Q: Which surface does the binder cover on this target, a MerR family transcriptional regulator from Polaribacter?

Target sequence: MEYNIIASPLANSTYLQNIDYLEMHWSEKEVINFITKVSDIIIILKLSPETFKKWEKDKTIHKVEVLKQITLYYQIATKDVELLLFFNNLQDPNKLNEFLQ

Starting nanobody: QVQLQESGGGLVQAGGSLRLSCAASGRTSSLLVIGWFRQAPGKEREFVAAVNLRDGSTYYADSVKGRFTISRDNAKNTVFLQMNSLKPEDTAVYYCAGRYLAVQIGSPDSYDYWGKGTQVTVSS

Backbone model:
């Protein structure tokens, strides 16, 4: 079975925010690396979305480190995987709880 | 920012061909998908075709499969839509669109950047 991958509005906006962050504070090479790793993760999620660890604070949410500084949070539904948030790990960790409550 | 510019629209007889171009400029290194959509008067914008710029995967709406071919020139950040065997129902404004993620490629609401469109008219 292949899952349909959807992205929440927050996932879309944080994805773009992290691209801007990487371009500003790192490099274009790191932007390309981020995009490549997200693409590889999406391929895995389409077929085997339970591959990555569950988030300790809410076991219905999974997480996967895309880069050391950026973690993807997602949920699995019947036929869909919903990307919830691309969290920049260098931000205030209390923001994560606010986004995902 | 990414800017997208369509060209190649026009009037053509049924059974004829047109080639549309989508030129991307600005911050294009982070674009992952370029798609073509079309909108006929009084209808919603519908998916036509898309290409994943990283792996070259192509996607087509059933209504155009076998007649339309999407391709790209990586060196010039340009994507082409070759439209063959055109029918009057292909008449629409054609838009190219860009997306940073390779998900929901058939959904116009998911695309981040849009061109202004080019008119294609197929006469019977």

A: It covers a largely hydrophobic helical face, including target Y15, L16, I19, I35 and I42, with acidic D20 and E23 alongside and a strand at I5 to A7. Numbering is sequential along each chain, without an antibody scheme. Every structure and binding verdict here comes from computation rather than experiment.

Q: In the first round, are the binder's CDR1 edits S30→I and L31→I bad news for binding?

A: No, they are predicted to be good news, and both are kept. S30 rests against target I19, while I30 lightly reaches both I19 and I35. Position 31 makes no lasting contact either way. A nonpolar side chain plausibly suits those isoleucines, but neither edit is tested alone, so the credit is shared.

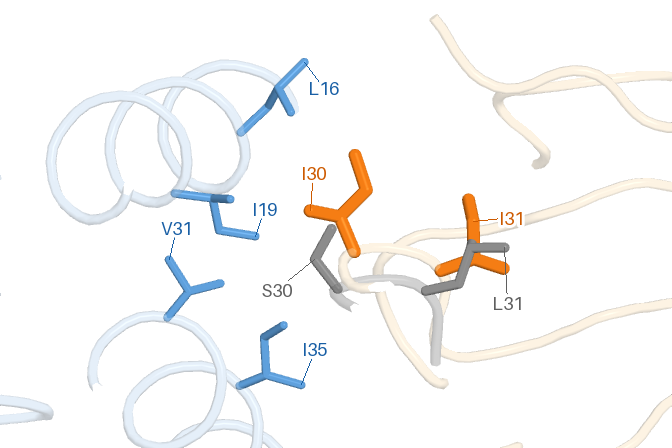
S30→I and L31→I near target L16, I19, V31 and I35, with old side chains gray, new ones orange and target residues blue. Each close-up shows one of several predicted models, with close polar atoms joined by dashes; some don't hold up in repeat predictions, and the text doesn't count them.

Q: Does A102→K in CDR3 leave binding better or worse than the best design so far?

A: Far worse, by prediction. The binder's A102 has no persistent contact, yet with lysine the complex cannot be modelled confidently. A long, charged side chain may not fit this part of the loop.

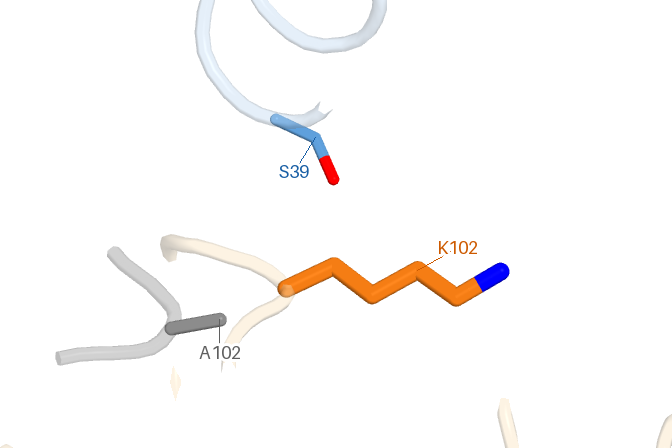
A102→K beside target S39.

Q: True or false: Q104→R in CDR3 makes a weaker binder.

A: True, it is predicted to be much weaker. Q104 lies against target I6 and hydrogen-bonds to the backbone of A7. Arginine yields no reliable binding arrangement, perhaps because it cannot copy the fit of the shorter, neutral amide.

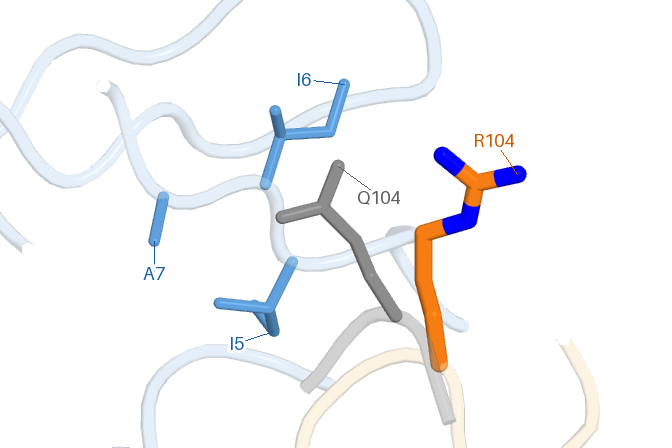
Q104→R beside target I5, I6 and A7.

Q: Is L32→Y in CDR1 favourable or unfavourable?

A: Unfavourable in the prediction, so leucine stays. In the best design so far, L32 only grazes target S39. Tyrosine presses against I35 and S39 and hydrogen-bonds to S39. These added contacts do not explain the loss.

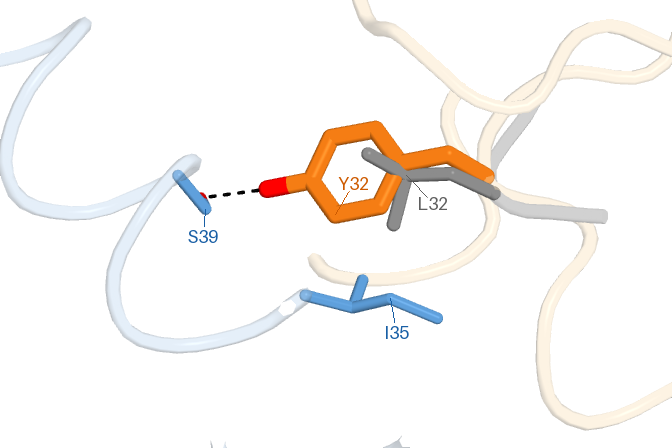
L32→Y beside target I35 and S39.

Q: What happens to binding with Q104→V?

A: It likely falls sharply. Valine could offer target I6 a nonpolar surface, but its side chain cannot hydrogen-bond to A7, and the binder's placement becomes uncertain. Hydrophobicity alone seems insufficient here.

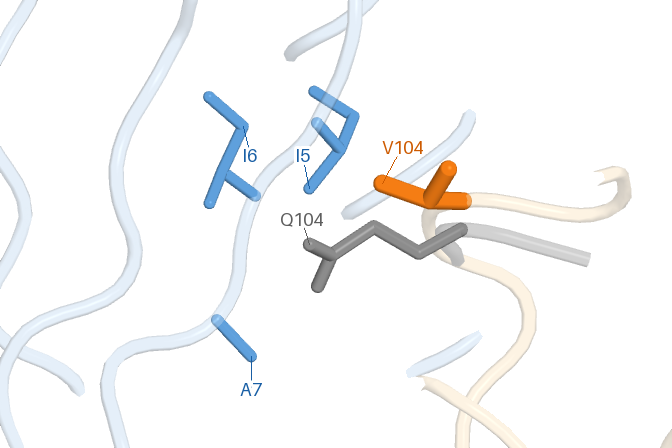
Q104→V beside target I5, I6 and A7.

Q: Is R27→W in CDR1 bad news?

A: It is predicted to be neither good nor bad, and arginine stays. R27 forms salt bridges with target D20 and E23. Tryptophan instead lies against I19, E23 and V31 and hydrogen-bonds to E28. The new interactions apparently make up for the lost charge pairs.

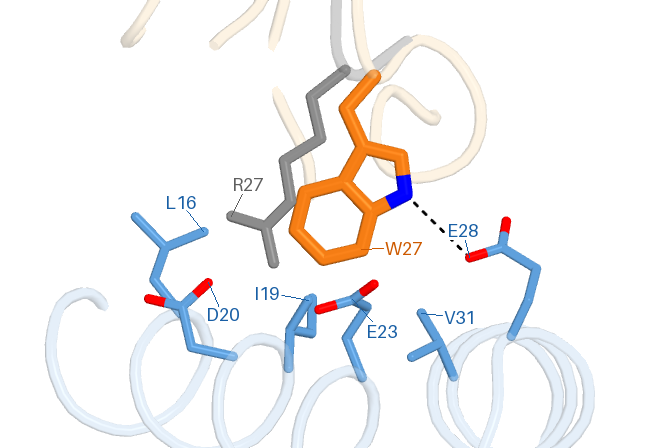
R27→W among target I19, D20, E23, E28 and V31.

Q: Does V103→F in CDR3 leave binding better or worse?

A: Worse, as modelled. V103 sits against target I5 and I42. Phenylalanine keeps both and adds I6, A7 and L83, while the hydrogen bond from binder R99 to target N12 disappears. The ring reaches further but may be too bulky to sit comfortably.

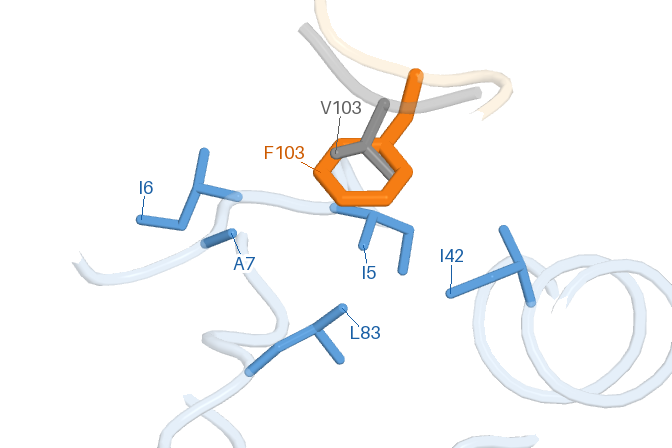
V103→F among target I5, I6, A7, I42 and L83.

Q: True or false: V103→M weakens binding.

A: True, it is expected to weaken. Valine's contacts with target I5 and I42 give way to a complex too uncertain to interpret. Methionine is also hydrophobic, so its longer, flexible shape may be the problem.

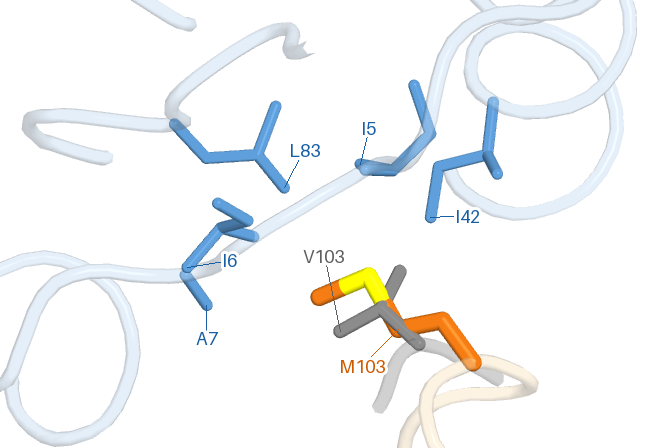
V103→M among target I5, I6, A7, I42 and L83.

Q: Is Q104→S favourable or unfavourable?

A: Unfavourable by prediction, though less severely than arginine or valine. Serine only brushes target I5, I6 and A7, and seems too short to supply glutamine's packing and hydrogen bond. In CDR2, binder R54 gains contact with target S39 and a salt bridge to D40, but the design still falls behind.

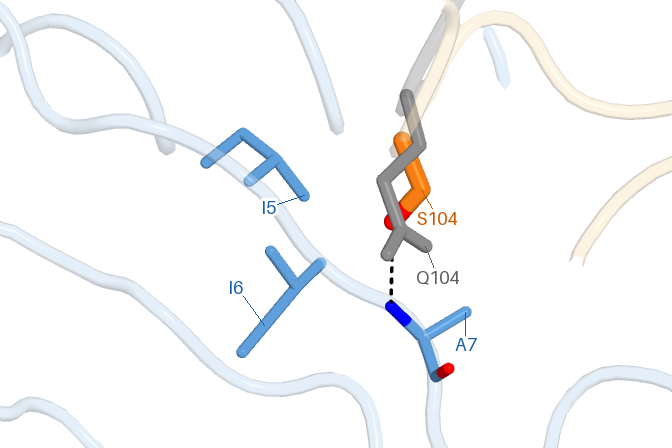
Q104→S beside target I5, I6 and A7.

Q: What happens to binding with V103→I?

A: It likely rises, and this becomes the best design so far. Isoleucine keeps valine's contacts with target I5 and I42 and adds I6 and A7. Binder R99 loses its bond to target N12 here too, so that loss alone is unlikely to explain phenylalanine's result. One extra carbon, with valine's branching preserved, seems to fill the space better than a ring or a flexible chain.

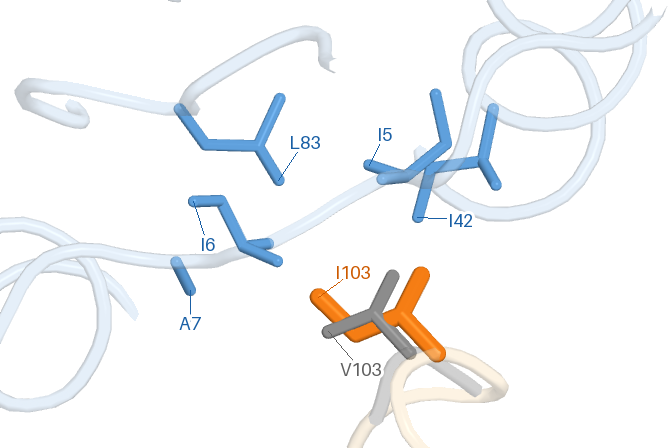
V103→I among target I5, I6, A7, I42 and L83.

Q: Are I34→M in CDR1 and Q104→R together bad news?

A: Yes, the prediction is very bad news. Binder position 34 has no stable contact with either side chain. R104 skims target I5 and I6 and lacks the bond to A7, although binder R54 gains contact with target T36. Arginine is the likelier cause, given its earlier result alone, but the effect of M34 is not isolated.

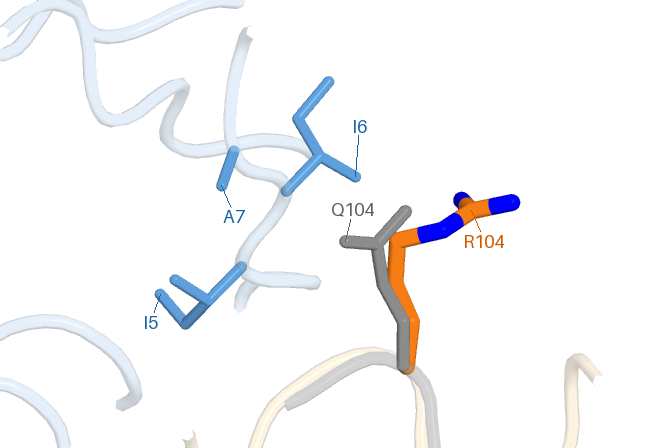
Q104→R beside target I5, I6 and A7.

Q: Do A102→K and Q104→R together leave binding better or worse?

A: Much worse, as computed. In the best design so far, A102 lightly touches target K46, and Q104 holds I6 and A7. With both replaced, no dependable arrangement emerges, consistent with each edit's earlier result.

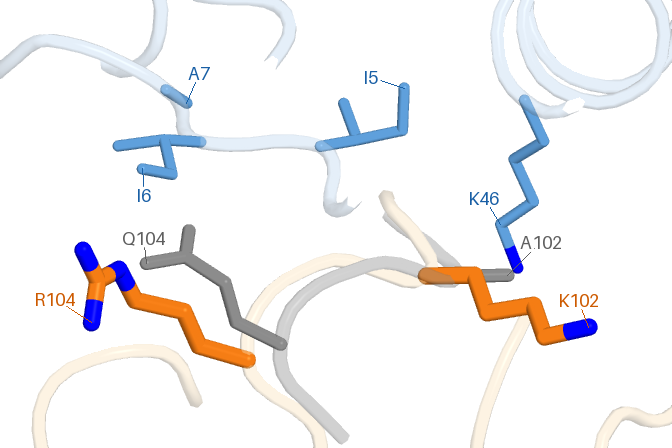
A102→K and Q104→R near target I5, I6, A7 and K46.

Q: True or false: A102→K alone weakens the design that now carries I103.

A: True, predicted binding is far weaker, and the binder again has no clear placement. Alanine's slight contact with target K46 suggests that lysine would bring two positive charges close together, though crowding is also possible.

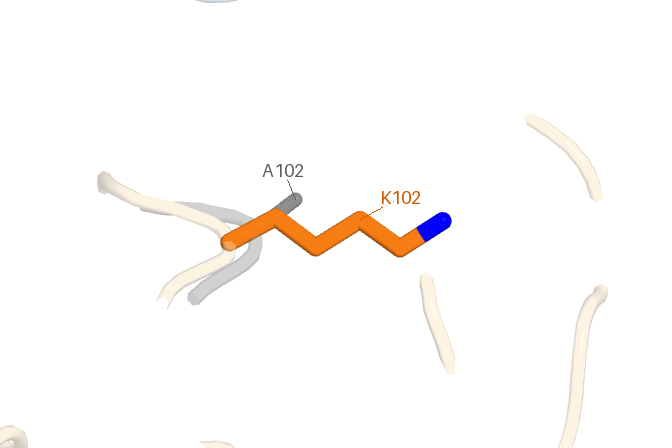
A102→K, with no target residue close enough to be drawn.

Q: Is N52→D in CDR2 favourable or unfavourable?

A: Neither; it looks neutral in the prediction and is not kept. Neither side chain holds a contact with the target, which may be why the added charge matters little. Binder I30 and L32 both settle against target I35, without a clear benefit.

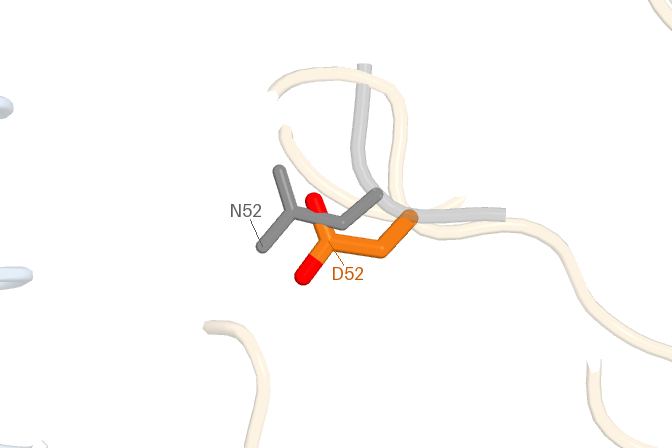
N52→D, with no target residue near enough to be shown.

Q: What happens to binding with Y100→M in CDR3?

A: It likely goes up, and the edit is kept. Both side chains lie against target Y15 and L16. M100 also makes a backbone hydrogen bond to Y15, which tyrosine has in the starting design but lacks in the best design going into this round. Binder I30 gains packing against target I35, and binder R54 against T36. Flexible methionine may let the loops seat more closely.

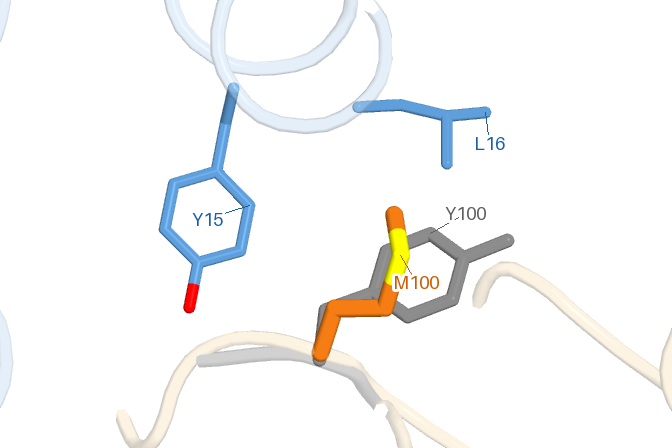
Y100→M beside target Y15 and L16.

Q: With M100 in place, is A102→K bad news?

A: Yes, the predicted loss is large. Alanine still just reaches target K46, and lysine again leaves the complex unresolved. The same result in each design suggests that size or charge at this position is the obstacle.

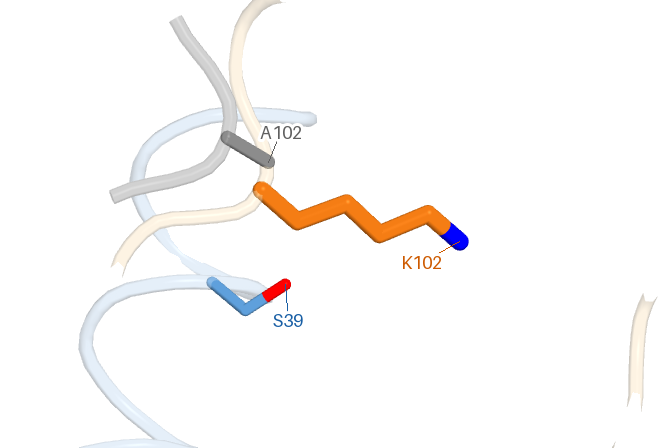
A102→K near target S39.

Q: Which design is best overall?

A: The one carrying S30→I, L31→I, V103→I and Y100→M. It is predicted to bind far better than the start, with a confidently modelled interface.

Final sequence: QVQLQESGGGLVQAGGSLRLSCAASGRTSIILVIGWFRQAPGKEREFVAAVNLRDGSTYYADSVKGRFTISRDNAKNTVFLQMNSLKPEDTAVYYCAGRMLAIQIGSPDSYDYWGKGTQVTVSS

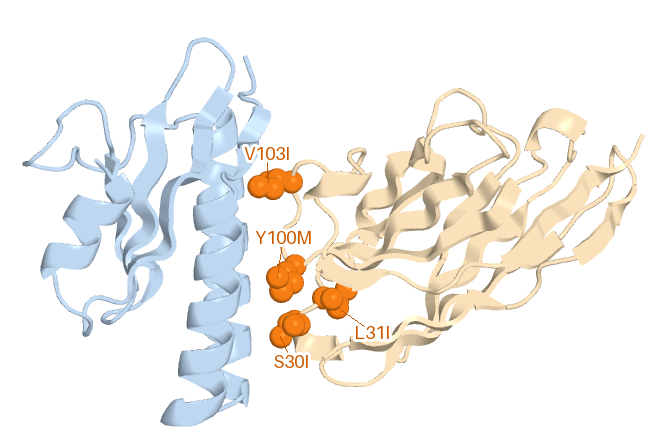
The whole final complex, with the target pale blue, the binder pale orange and side chains that differ from the start as orange spheres.

Q: What does this target want from a binder?

A: The predictions favour a closely fitted, mostly hydrophobic CDR3. Binder M100 covers target Y15 and L16, with L101 also against Y15. Position 103 prefers branched, medium-sized isoleucine against target I5, I6, A7 and I42. Position 104 prefers glutamine, which both contacts I6 and hydrogen-bonds to the A7 backbone.

Around that core, binder I30 meets target I35, though its benefit is seen only together with I31. Binder R54 lies against target T36 and S39 and pairs with D40. Binder R27 pairs with target D20 and E23, although tryptophan does about as well there.

The predictions argue against lysine in place of the small A102, against arginine, valine or serine at 104, against phenylalanine or methionine at 103, and against tyrosine at 32. Extra contacts alone do not ensure better predicted binding; the side chain's shape appears to matter as much as its reach.